User: The target is the carrier domain of the non-reducing polyketide synthase nscA from Arthroderma otae.

Target sequence: DPMDNMVSQCLRLMARETGLEVEALTGDASFVQLGVDSLMSLVLSEKFRAELGVEIKSSLFLECPTIGEMTAWIEEYC

Starting nanobody, numbered sequentially along the chain: QVQLVESGGGLVQAGGSLRLSCAASGSTSGIILVGWYRQAPGKQRELVAAITSDGRTYYADSVKGRFTLSRDNAKNTVYLQMNSLKPEDTAVYYCNVLQERDYWGQGTQVTVSS

This is the structural model for those sequences.
């Protein structure tokens, strides 16, 4: 079920925390432009792990600066 | 289950200070993160500050140097000390506790008049 896959769950959580619509989280969108600073990166990392079981360090948002890079990473390594 | 009670909001003149409290009760072991969010009328809720279980604190740029988080483990309470308040800090402030899921308080109103 597409609604239940891990990428979709991560995107919905991210939308919740940033206040953005899920539709705004397109593959080309950069985290800087979306407002994901170091505070938000920490909170997202902790909530991904606690709520979804996804182990993403907050540094990943710097190493994968766009949504598309993050989702590719999740699909490959999670 | 975790229950949260925020307190300490009120009306204050610009330049003034308030201290918000977030008291947690219930099954409070294993809390990972406590965050403060705020929501002004007509705006989306924004993350303001967070404190980790090991005591590290993080702040939004808009409040750095003015707001300070601290924790009293004996009371299961996190404090947000808000100094040098500005009218743009006016909002309902919400405590969020992350454990196995996130838990929210009911919010406390902060109003900063010029």

Reply: Every structure and binding outcome here is a computed prediction, not a measurement.

User: What happens with I32D in the binder's CDR1 and D102M in its CDR3?

Reply: The pair is predicted to be deleterious, so the starting design remains the running best. Binder I32 lies against target E46, and binder D102 forms salt bridges with target R16 and K47. The mutant docks differently, with D32 hydrogen bonding to target S38 and M102 grazing target L42 and S58. Either change could be responsible.

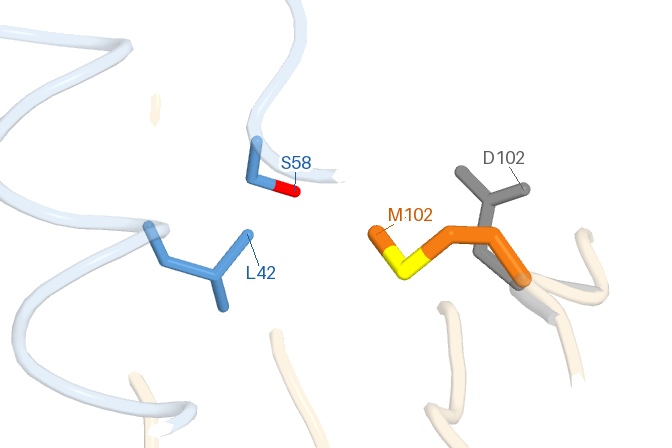
D102M near target L42 and S58, with the old binder overlaid on the new pose (old side chain gray, new orange, target blue). Each close-up shows one of several predicted models, with close polar atoms joined by dashes; the discussion ignores those that don't recur across predictions.

User: What about D54A in CDR2 with E100D in CDR3?

Reply: This mutant is predicted to be deleterious. Binder position 54 has no lasting target contact either way, and shortening E100 removes only a faint touch on target A50 and E51. The contacts hardly explain the loss.

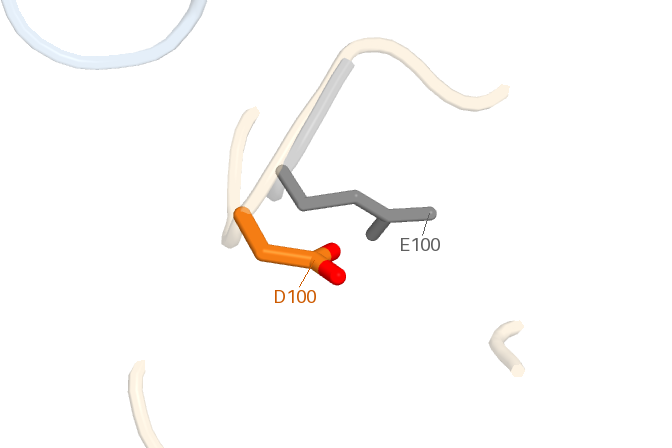
E100D, with no target residue near enough to draw.

User: And Y58R in CDR2?

Reply: It is predicted to be beneficial and becomes the running best. Like the tyrosine, the arginine rests on target L39 and L42, plausibly through its long aliphatic stem. With the partners unchanged, the source of the gain is unclear.

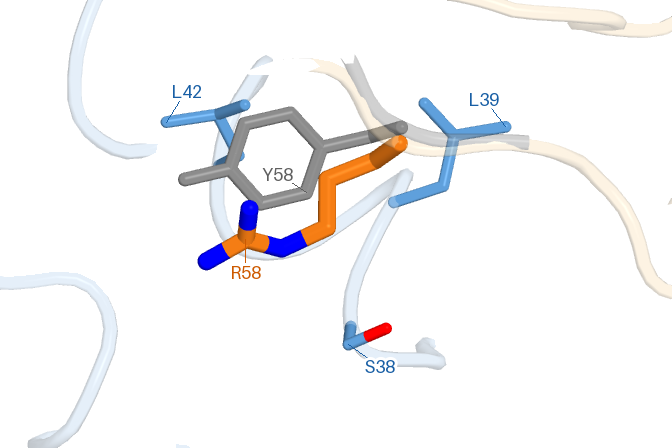
Y58R with target S38, L39 and L42.

User: With R58 kept, how do L98Q and R101K in CDR3 fare?

Reply: Together they are predicted to be deleterious. Binder L98 sits against target E46, K47, A50 and E51. Glutamine adds a hydrogen bond to E51 but leaves E46, while binder position 101 still only brushes E51. Despite some new packing elsewhere, binder framework residue Y37 loses its hydrogen bond to target K47, which may contribute.

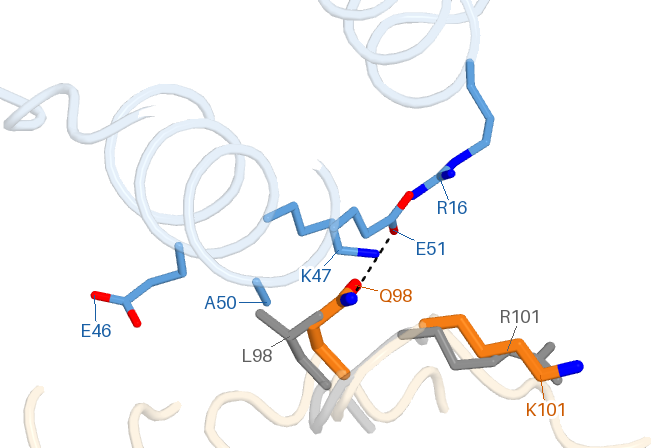
L98Q and R101K with target R16, E46, K47, A50 and E51.

User: What do Y59P in CDR2 and L98R do?

Reply: They are predicted to be strongly deleterious. The binder shifts, with R98 meeting target L42 and forming a salt bridge with E46. Binder Y37 loses its hydrogen bonds to target E17 and K47, binder I32 leaves E46, and P59 lacks the tyrosine's light touch on target L39. The new bridge apparently cannot compensate, and proline may also strain the backbone.

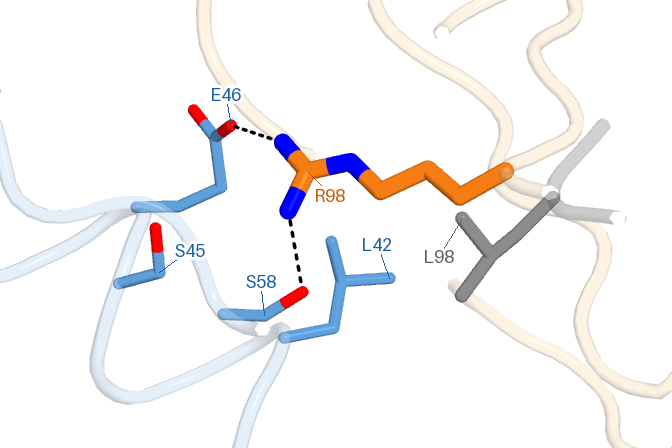
L98R near target L42, S45, E46 and S58, with the old binder overlaid on the new pose.

User: How about L33D in CDR1 with N96Y in CDR3?

Reply: The predicted effect is strongly deleterious. Binder L33 covers hydrophobic target L42 and V43, and binder N96 hydrogen bonds to target K47. The mutant adopts another pose, where D33 bonds to target S38, and Y96 leans on target L42 and bonds to S58. Both changes plausibly mismatch their original partners.

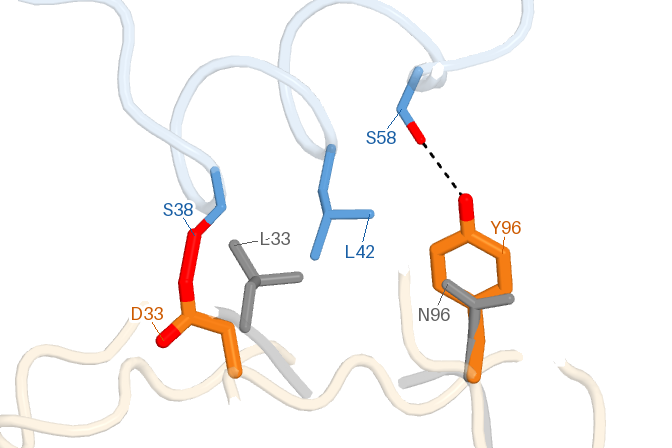
L33D and N96Y near target S38, L42 and S58, with the old binder overlaid on the new pose.

User: And R56Y in CDR2?

Reply: That change is predicted to be neutral and is not kept. Arginine only skims target L42 and E46, and tyrosine makes no stable contact, so little seems to be at stake.

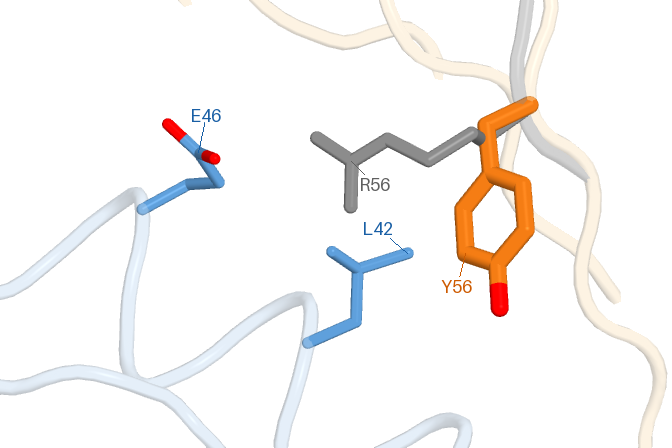
R56Y with target L42 and E46.

User: What does Q99R in CDR3 do?

Reply: It too is predicted to be neutral, and the running best stands. Either side chain scarcely reaches target A50, and the added charge finds no partner.

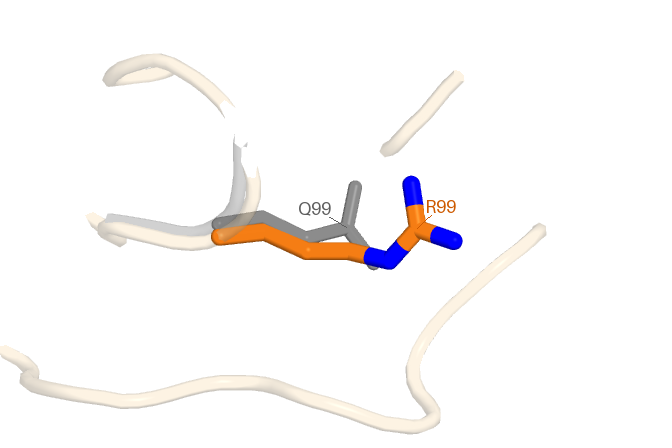
Q99R, with no target residue close enough to show.

User: What about L98I with D102I?

Reply: This pair is predicted to be strongly deleterious. No reliable docking emerges, so there are no new contacts to interpret. Isoleucine cannot reproduce binder D102's salt bridges to target R16 and K47, and its branching may fit poorly at position 98.

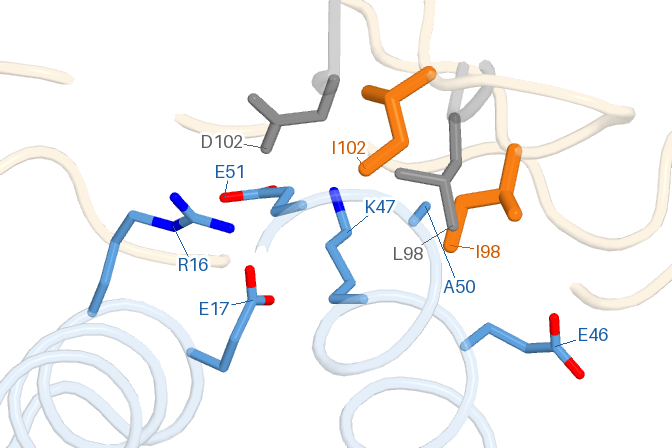
L98I and D102I with target R16, E17, E46, K47, A50 and E51.

User: How does T52F in CDR2 fare with Q99L?

Reply: The combination is predicted to be neutral and is not carried forward. Binder T52 touches target L42, and phenylalanine also reaches E46, while L99 stays marginal at target A50. Binder framework residue Q44 moves its hydrogen bond from the backbone of target G19 to that of T18, and binder R58 leaves target L39. Gains and losses may cancel.

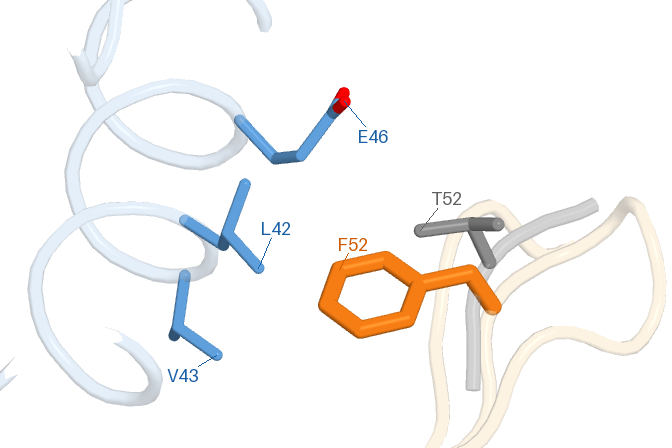
T52F with target L42, V43 and E46.

User: And L33E alone?

Reply: It is predicted to be strongly deleterious. The binder sits differently, and E33 keeps target V43 but loses L42 and lies near negatively charged E17. Lost hydrophobic packing and charge repulsion are both likely costs.

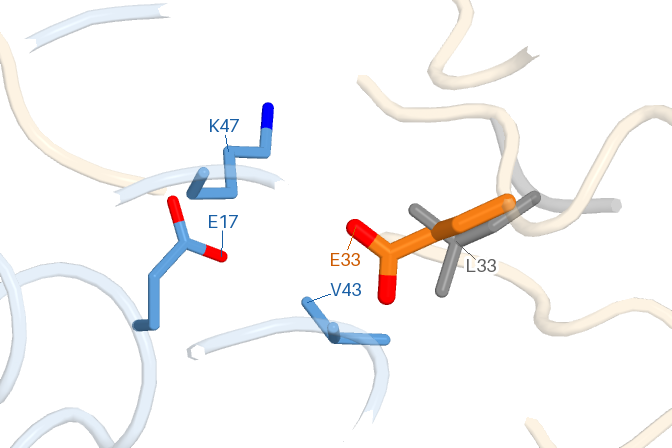
L33E near target E17, V43 and K47, with the old binder overlaid on the new pose.

User: What about L33H with Y59F?

Reply: This mutant is also predicted to be strongly deleterious. Histidine contacts target V43 and K47 and hydrogen bonds to E46, but gives up L42. Binder F59, like the tyrosine, just grazes target L39. Losing the leucine is the likelier cause, though the changes are not separated.

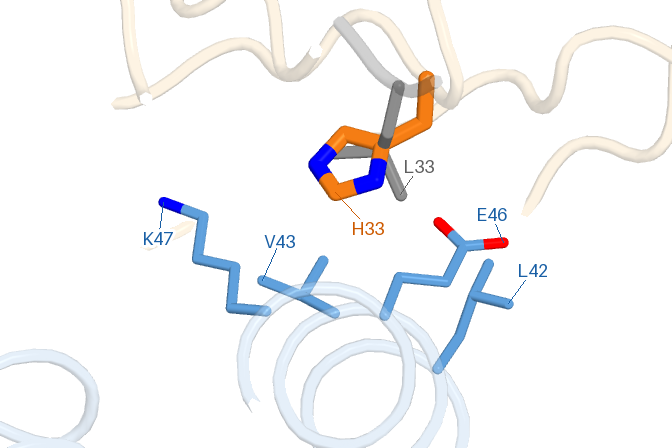
L33H with target L42, V43, E46 and K47.

User: What does D102Y do by itself?

Reply: A strongly deleterious effect is predicted. The binder can no longer be placed with confidence. A bulky ring probably fits badly where aspartate pairs with target R16 and K47.

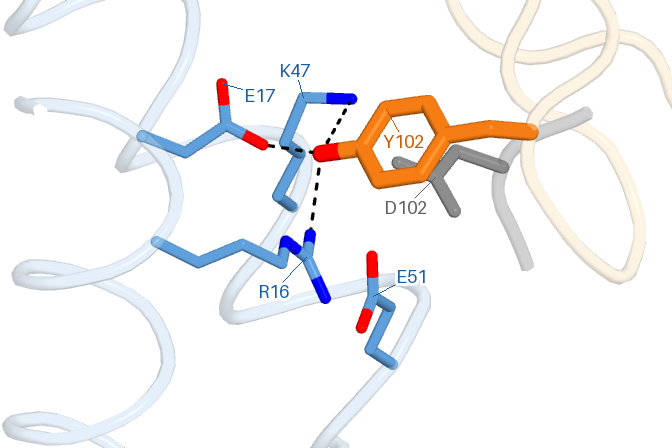
D102Y with target R16, E17, K47 and E51.

User: And D54E?

Reply: It is predicted to be neutral, leaving the running best unchanged. Neither acid holds a target contact, so the extra length seems immaterial.

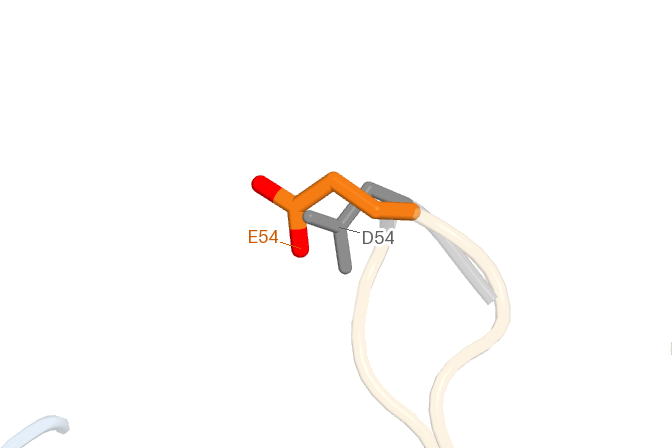
D54E, with no target residue within drawing range.

User: How does L33Q fare?

Reply: It is predicted to be strongly deleterious. The docking changes, and glutamine retains target V43 without L42. Since glutamine is uncharged, repulsion cannot be the whole story here, and the position appears to need leucine's hydrophobic surface.

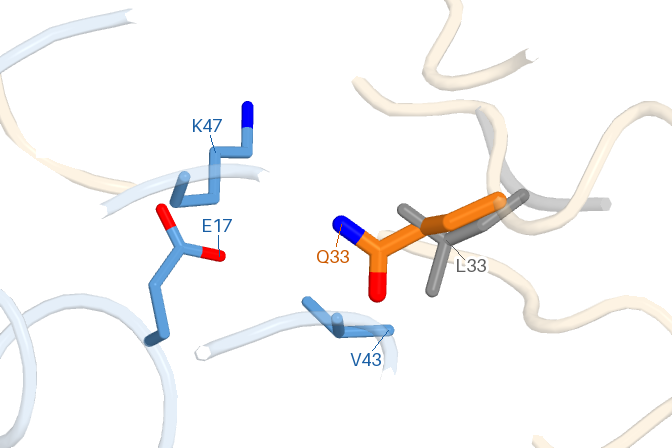
L33Q near target E17, V43 and K47, with the old binder overlaid on the new pose.

User: What about L98W with D102H?

Reply: These changes are predicted to be strongly deleterious. No trustworthy pose is found. Rings replace both the leucine against target E46, K47, A50 and E51 and the salt-bridging aspartate, so crowding is a possible cause.

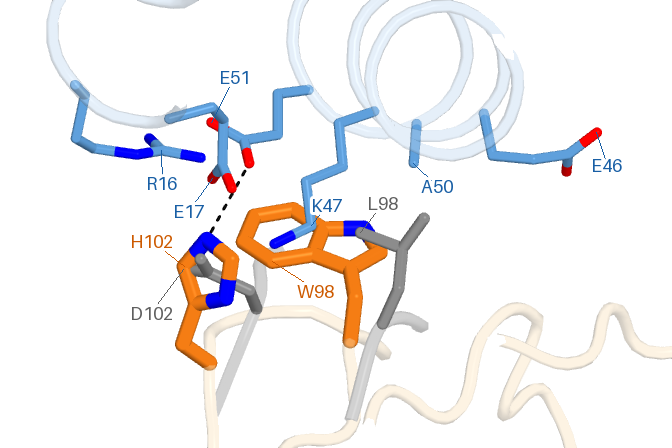
L98W and D102H with target R16, E17, E46, K47, A50 and E51.

User: And T52R with D102N?

Reply: The pair is predicted to be beneficial and becomes the running best. Binder R52 keeps target L42 and adds packing and a salt bridge with E46. Binder N102 trades the bridges to target R16 and K47 for hydrogen bonds to K47 and E51, and removes a negative charge near acidic E17 and E51. Binder R58 also gains target S38. Both changes may improve the charge match, but neither is tested alone.

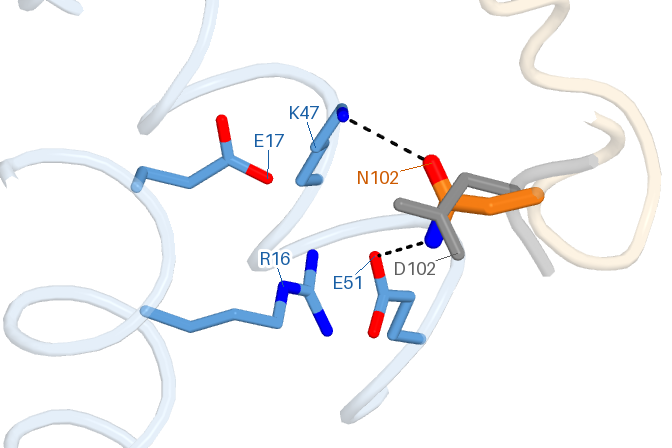
D102N with target R16, E17, K47 and E51.

User: Which design is best overall?

Reply: The one carrying T52R, Y58R and D102N. It is predicted to be far better than the start, with a confidently modelled interface.

Final sequence: QVQLVESGGGLVQAGGSLRLSCAASGSTSGIILVGWYRQAPGKQRELVAAIRSDGRTRYADSVKGRFTLSRDNAKNTVYLQMNSLKPEDTAVYYCNVLQERNYWGQGTQVTVSS

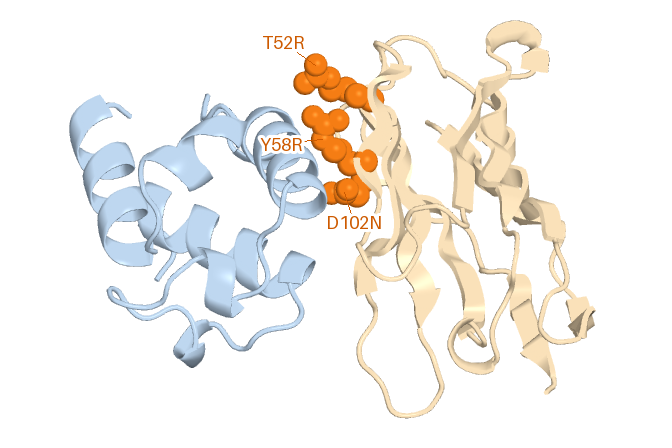
The final complex, with the target pale blue, the binder pale orange and the changed side chains as orange spheres.

User: What does this target want from a binder?

Reply: The predictions favor hydrophobic cover for target L39, M40 and V43, supplied by binder L33 and framework L47, with binder L98 against target E46, K47 and A50. They favor arginine at binder 58, across target S38, L39 and L42. They also favor, as a pair, arginine at binder 52 facing target E46 and a small, polar asparagine at binder 102 bonding to target K47 and E51.

The best model keeps hydrogen bonds from binder Y37 to target E17 and K47, from binder N96 to target K47, and from binder Q44 to the backbone of target G19, although Y37, Q44 and L47 are never varied.

The predictions argue against polar or charged residues at binder 33 and bulky or hydrophobic ones at 102. Every mutant replacing L98 also loses ground, though always alongside another change. The changes tried at peripheral binder positions 54, 56 and 99 offer no predicted gain.